# Fitting a nanobody to a HicB-like antitoxin

How does a binder grip a surface that is acidic in one part and oily in another? Carboxylates need polar partners to replace the water they lose, while nonpolar side chains need a close fit. Our target, a HicB-like antitoxin domain-containing protein from Dehalococcoides mccartyi, presents both. All structures and binding changes here are computed predictions, not observations.

Target: METISKNLDYYMGLPYTVVIEPDEDNDGGTYYVARALELTGCIGDGDTPEEALESLAIHKRMWIESQLADGASIPEPQQKFNDYTKLIA

Starting nanobody: QVQLQESGGGSVQAGGSLTLSCAASGYKYRNGGVGWFRQAPGKENEGVAAIIIGDGTTTYADSVKGRFTISRDNAKDTVYLRMNSLKPEDTAIYYCASGYFVNRKLIGPAYWGQGTQVTVSS

Folding the sequences together gives this model.
């Protein structure tokens, strides 16, 4: 029953707002944090922006799965286009 | 290799205070967050508090709100759990863990400490 409830695939397809920012680790090295702004605590990290985005995608899936398993509400993004989210810095 | 070490546990009378510390070695706080969990005899492991390193967001179990405070020492890679107004039902082994969190629940791989005992006498 693909459309009876909002499932994992539904949320994974929504255009959440993604922000990528550099950060400094404990020994002065640079790494990157990617965040899905509407999903509190949903982040990824990596040594490059691309790695941080890959990490975010993995953890976003787990974030949503955990909330669905708990029957918790999952925020949905405001109306934004996928291409527009790449310009938010 | 990541090592997490809890400290600060012990015995106190009801109404007392303790501060637990979670110190990381060989670890850069790049895994999202740090949280405290506790397990009392015969009970399931319970997420008590968590802090997200990237944005500083904190969350608490309802049973400890207003009594416990999680905080981070930016300079020492240490996370603290300050526990005030302790009750006998707070008696448990307290563990810190580092990983990605939804509220106080870990999602995916995590690094765990070995635990520190907190005992609150009536």
């Amino acid at each position: 029953m693909e459309t009876i409830s909002k499932n994992l695939d539904y949320y994974m397809g929504l255009p959440y707002t993604v922000v990528i920012e550099p950060d400094e680790d404990n020994d002065g090295g640079t790494y990157y944090v990617a965040r899905a702004l509407e999903l509190t605590g949903c982040i990824g990290d990596g040594d490059t922006p691309e790695e941080a985005l890959e990490s975010l995608a993995i953890h976003k899936r787990m974030w949503i799965e955990s909330q669905l398993a708990d029957g918790a509400s999952i925020p949905e993004p405001q109306q934004k286009f996928n291409d527009y989210t790449k310009l938010i810095a | 290799q990541v090592q997490l070490q809890e400290s600060g546990g012990g015995s106190v009378q009801a109404g007392g205070s303790l501060t637990l510390s979670c110190a990381a070695s060989g670890y850069k706080y790049r895994n999202g967050g740090v949280g405290w969990f506790r397990q009392a005899p015969g009970k399931e492991n319970e997420g008590v508090a968590a802090i997200i390193i990237g944005d500083g967001t904190t969350t608490y179990a309802d049973s400890v709100k207003g009594r416990f405070t999680i905080s981070r020492d930016n300079a020492k890679d240490t996370v603290y759990l300050r526990m005030n107004s302790l009750k006998p039902e707070d008696t448990a082994i307290y563990y810190c863990a580092s990983g990605y969190f939804v509220n106080r629940k870990l999602i995916g791989p995590a690094y765990w400490g070995q635990g520190t005992q907190v005992t609150v006498s009536s």

Numbering is sequential along each chain, with no antibody scheme. The binder's CDR1 faces the target's acidic strands and loops, CDR2 lies by target T40 and G41, and CDR3 meets the helix bearing target H59, M62 and W63. Each candidate is built on the running best and compared with it.

## CDR1 and the acidic edge

Seemingly, the K28R variant's predicted affinity is about the same as the starting design's, so it is set aside. Lysine packs against target D25 and forms a salt bridge with it, whereas arginine pairs with target D47. Binder R30 also loses its packing on target Y31. One ion pair apparently substitutes for another.

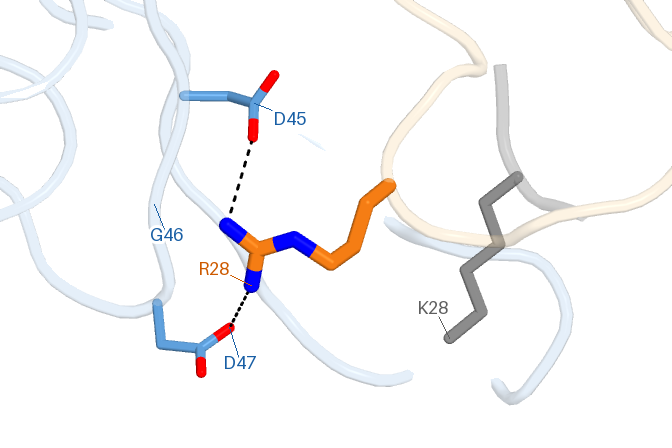
K28R near target D45, G46 and D47, with the old side chain gray, the new one orange and target residues blue. Throughout, dashed lines are the polar contacts of just the one model drawn; the discussion ignores those that don't recur across predictions.

Y27W with I53P: a better predicted binder, and the new running best. Position 27 hydrogen-bonds to target N26 through its backbone with either ring. In CDR2, proline rests on target I43, where isoleucine had no lasting contact, and binder Y29 gains packing on target Y31. Proline may both stiffen the loop and cover nonpolar surface, but the mutations arrive together and share the credit.

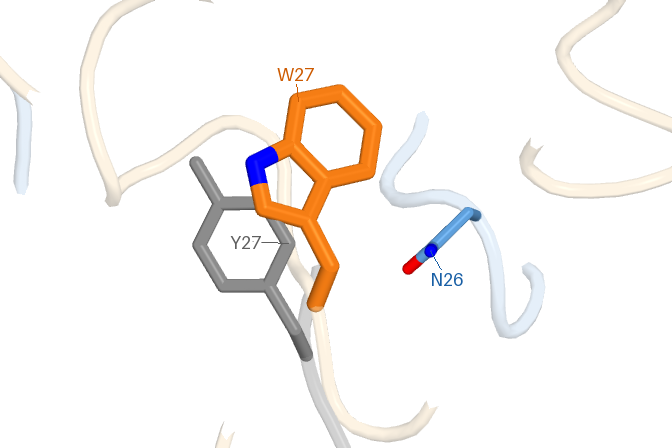
Y27W beside target N26.

## The three loops across the strands and helix

The binder is changed by Y100L and V102P, and predicted binding suffers. In the running best, Y100 lies against target I43, D45 and H59 and hydrogen-bonds to D45, while V102 covers target W63 and Q67. The variant cannot be placed reliably. Leucine lacks tyrosine's hydroxyl and proline restricts the backbone, so either could be responsible.

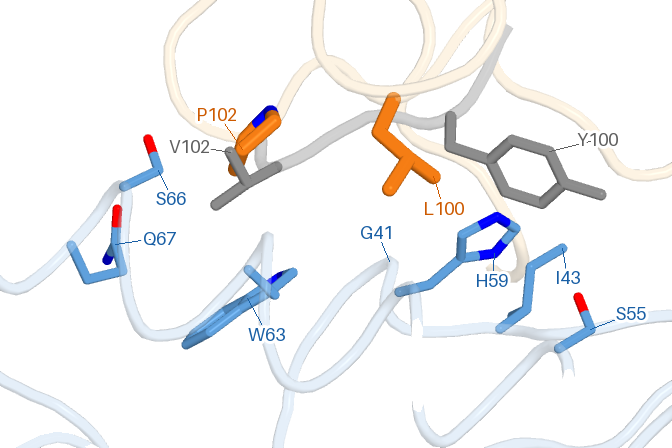
Y100L and V102P with target I43, H59, W63 and Q67.

With R30K and I52L, modelled affinity appears unchanged, and neither is kept. Arginine packs on target D45 and pairs with D47. Lysine instead lies along target E24 and N26, with hydrogen bonds involving the E24 backbone and Y31. Leucine only grazes target T40 and G41, where isoleucine sat against G41 and I43. New contacts from binder K28 and N31 may offset the losses.

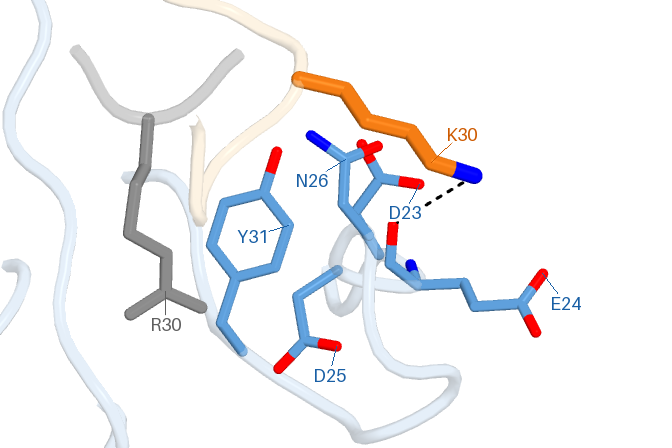
R30K near target E24, N26 and Y31.

Y29F, G54E and Y100L: a weaker binder in the prediction. No dependable pose emerges. Binder Y29 had contacted target D25 and Y31, and G54 lay just within reach of target D23 and R35. Two hydroxyls disappear and an acid arrives near an aspartate. Y100L recurs, which makes it a suspect without isolating it.

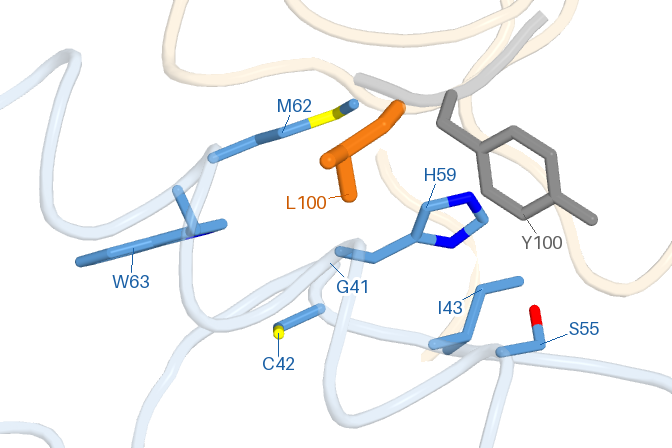
Y100L among target I43, H59, M62 and W63.

Next come G54H and Y100N, and computed binding is impaired. Histidine gains packing on target R35. Asparagine touches and hydrogen-bonds to target H59, but loses tyrosine's contacts with I43 and D45. A short amide probably cannot span what the ring does, though G54H may also contribute.

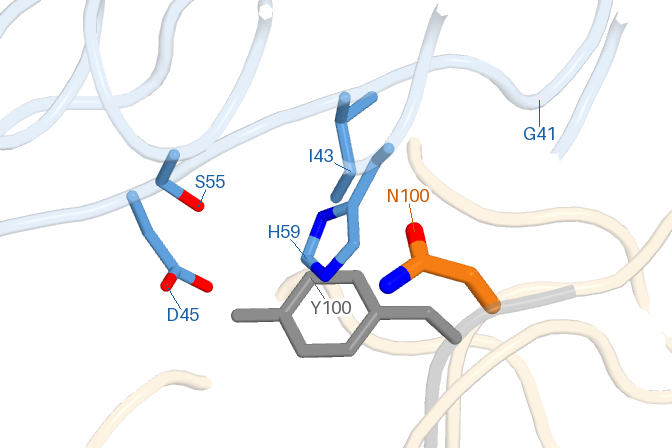
Y100N with target I43, D45 and H59.

The N31S variant's expected affinity seems level with the running best, which stays. Asparagine has no persistent partner, while serine packs on target Y31 and V33, bonds to Y31 through its backbone and hydrogen-bonds to D45. Binder K28 and Y29 add hydrogen bonds too. These contacts do not explain the flat result.

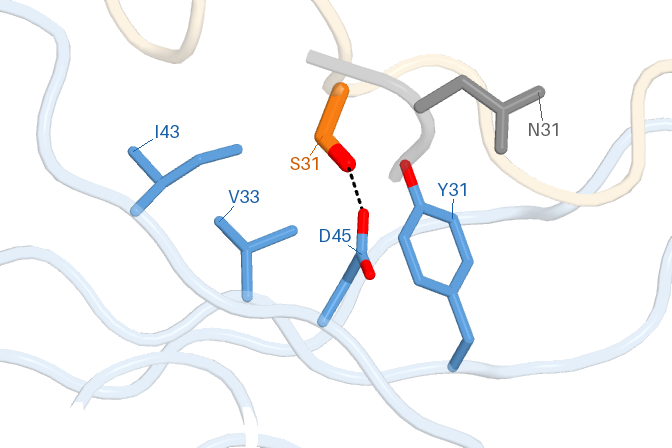
N31S beside target Y31, V33 and D45.

## CDR3 on the helix, with its neighbouring loops

K28R with K105T: a far worse predicted binder. In the running best, K28 packs on target D25 and pairs with D27, while K105 hydrogen-bonds to target S66 and pairs with D70. The variant's position is uncertain. K28R alone was tolerated in the starting design, so suspicion falls on threonine, which is short and uncharged.

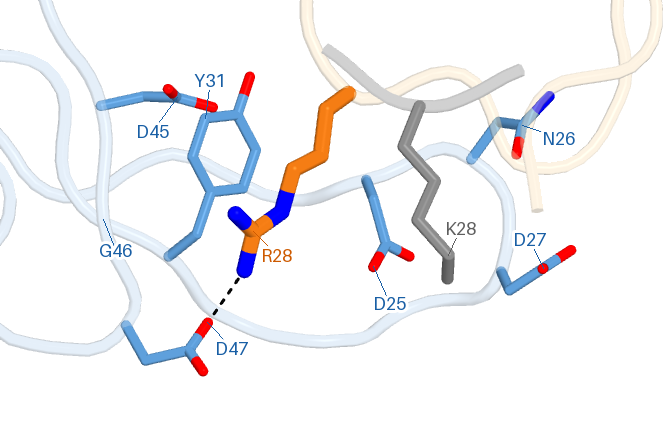
K28R near target D25, D27 and D47.

The binder receives P53L and G108R, and modelled binding falls sharply. Proline had covered target I43 and glycine had skimmed target M62. With no trustworthy pose, we can only infer that a looser CDR2, a bulky charge beside methionine, or both disturb the fit.

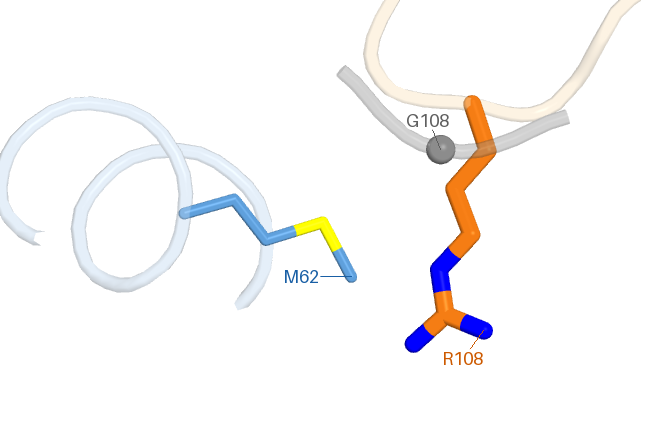
G108R beside target M62.

Taken alone, I52L appears to leave predicted affinity where it was, and is not adopted. Isoleucine packs on target G41 and I43; leucine shifts to T40, joined by binder T57. Binder K28 and N31 gain hydrogen bonds. The position seems to accept either aliphatic shape.

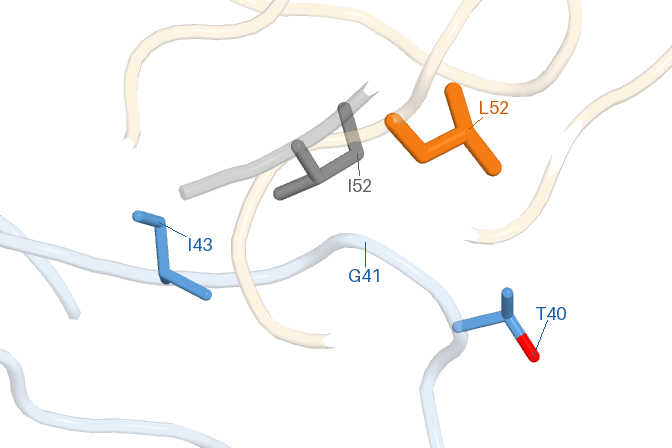
I52L with target T40, G41 and I43.

G108I: a poorer binder by prediction. Glycine makes only glancing contact with target M62, and the isoleucine variant has no convincing pose. Even a nonpolar side chain is disfavored beside this methionine, suggesting that the loop needs glycine's small size or backbone freedom.

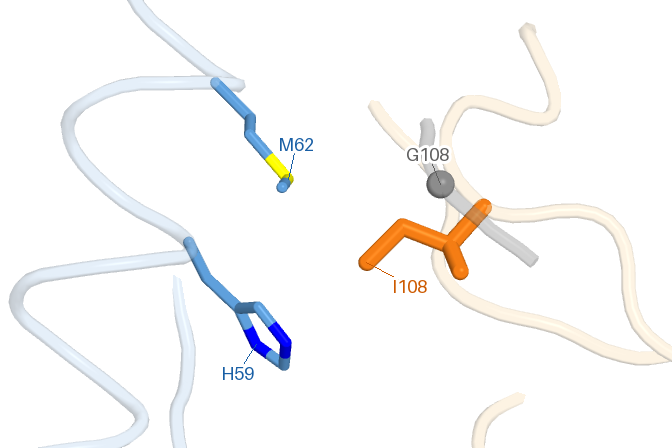
G108I near target H59 and M62.

The mutation N103D has no net effect on computed binding and is dropped. Asparagine only brushes target Q67, and aspartate finds no steady partner. A charge this peripheral can presumably stay in water.

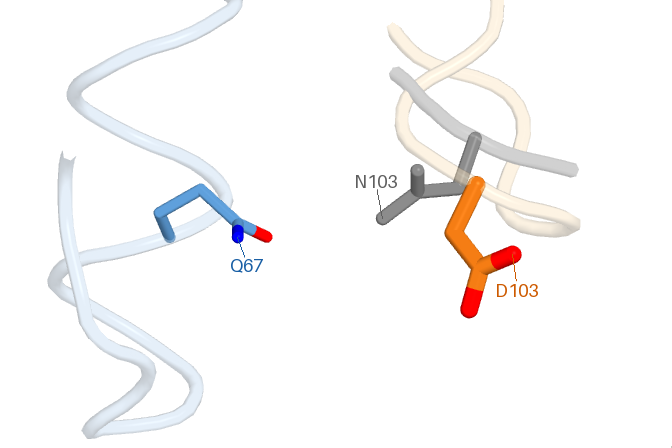
N103D near target Q67.

## CDR1 and CDR2 along the strands

With R30K, N31S and G32Y, predicted affinity appears higher, and this candidate becomes the running best. Lysine gives up arginine's contacts with target D45 and D47, packing on N26 and bonding through its backbone to target Y31. Serine engages target Y31 and D45, while binder K28 and Y29 gain hydrogen bonds to the backbones of target N26 and D47.

Y32 has no stable target contact, where glycine was marginally near target I43 and D45. R30K and N31S each appeared in a neutral candidate, so the gain may come from their combination or from Y32 shaping the loop.

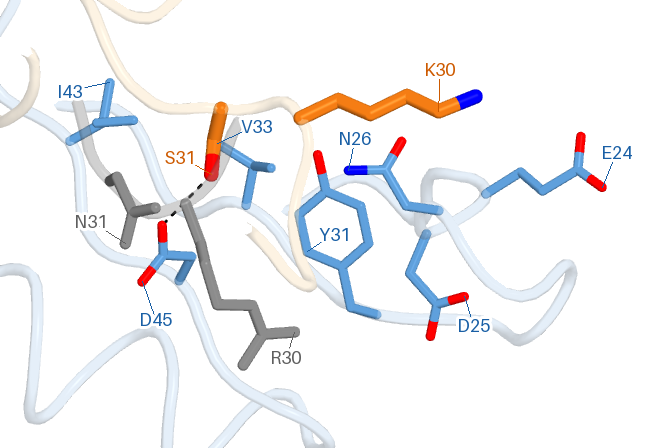
R30K and N31S with target N26, Y31, V33 and D45.

Y29F, K30P and D55W: a much worse modelled binder. Binder Y29 had packed on target Y31, D45 and G46 and hydrogen-bonded to D47, K30 had made a backbone bond to target Y31, and D55 had grazed target R35. No reliable pose is found. Losing the tyrosine hydroxyl, losing a backbone NH to proline and adding tryptophan's bulk are all plausible costs.

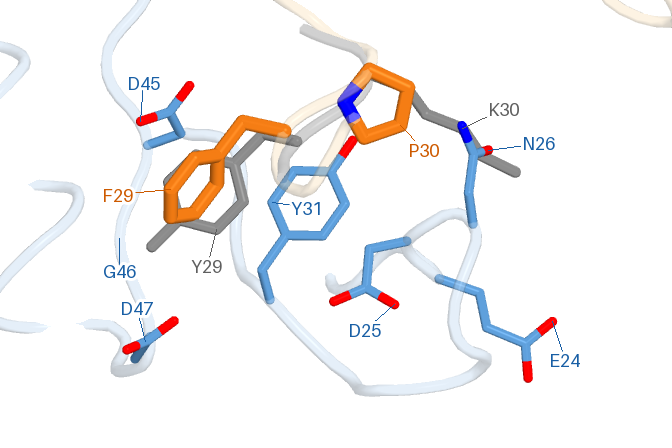
Y29F and K30P near target N26, Y31, D45 and D47.

The binder is changed by W27Y, and predicted binding improves, so the reversion is kept. The backbone bond to target N26 persists, and binder framework residue D77 now hydrogen-bonds to N26 too. The smaller ring may let the framework approach. This hints that I53P drove the earlier gain, although CDR1 has since changed.

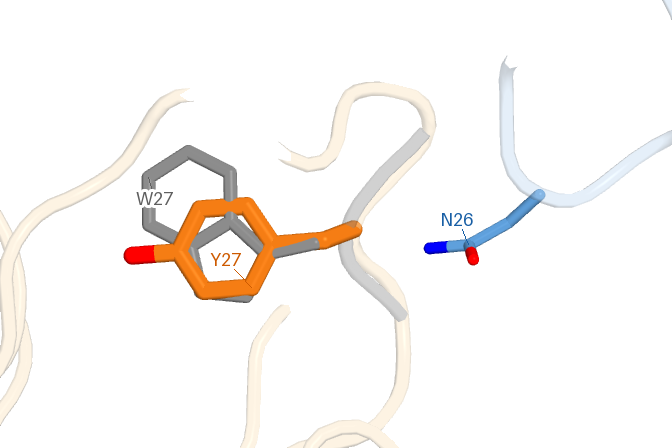
W27Y beside target N26.

With Y29M, P53K and G54R, expected affinity seems far lower, and the variant cannot be positioned with confidence. Methionine lacks the ring and hydroxyl that binder Y29 offers target Y31 and D47. Lysine replaces the proline on target I43, and arginine puts a like charge near target R35. Any of these could contribute.

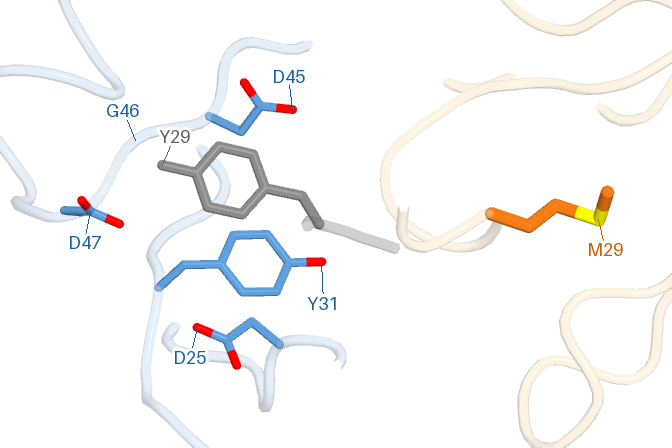
Y29M with target Y31, D45, G46 and D47.

## What the site asks of a binder

The best design overall is the W27Y candidate, which differs from the start by I53P, R30K, N31S and G32Y. It is predicted to bind far better than the start, with moderate confidence in the modelled interface.

Final nanobody: QVQLQESGGGSVQAGGSLTLSCAASGYKYKSYGVGWFRQAPGKENEGVAAIIPGDGTTTYADSVKGRFTISRDNAKDTVYLRMNSLKPEDTAIYYCASGYFVNRKLIGPAYWGQGTQVTVSS

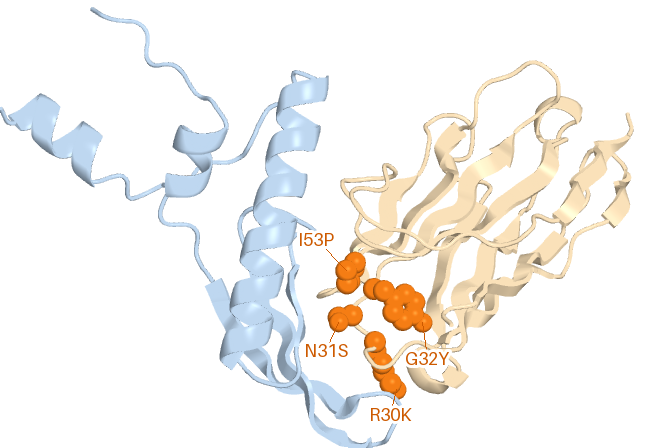
The whole final complex, target pale blue and binder pale orange, with side chains that differ from the start as orange spheres.

At the acidic edge, the predictions favor a CDR1 rich in hydrogen bonds, many through its backbone. Tyrosine suits binder positions 27 and 29, a positive side chain suits 28, and K30, S31 and Y32 work as a set. In CDR2, they favor an aliphatic residue at 52 and proline at 53, against target G41 and I43.

In CDR3, they favor Y100 across target I43 and H59, nonpolar V102 and I107 around target W63, and K105 reaching target S66 and D70. Binder position 103 tolerates an amide or an acid.

The clearest thing to avoid is bulk at binder position 108. Replacing binder Y29, P53, G54, Y100 or K105 also accompanies weaker predicted binding, though always alongside other mutations.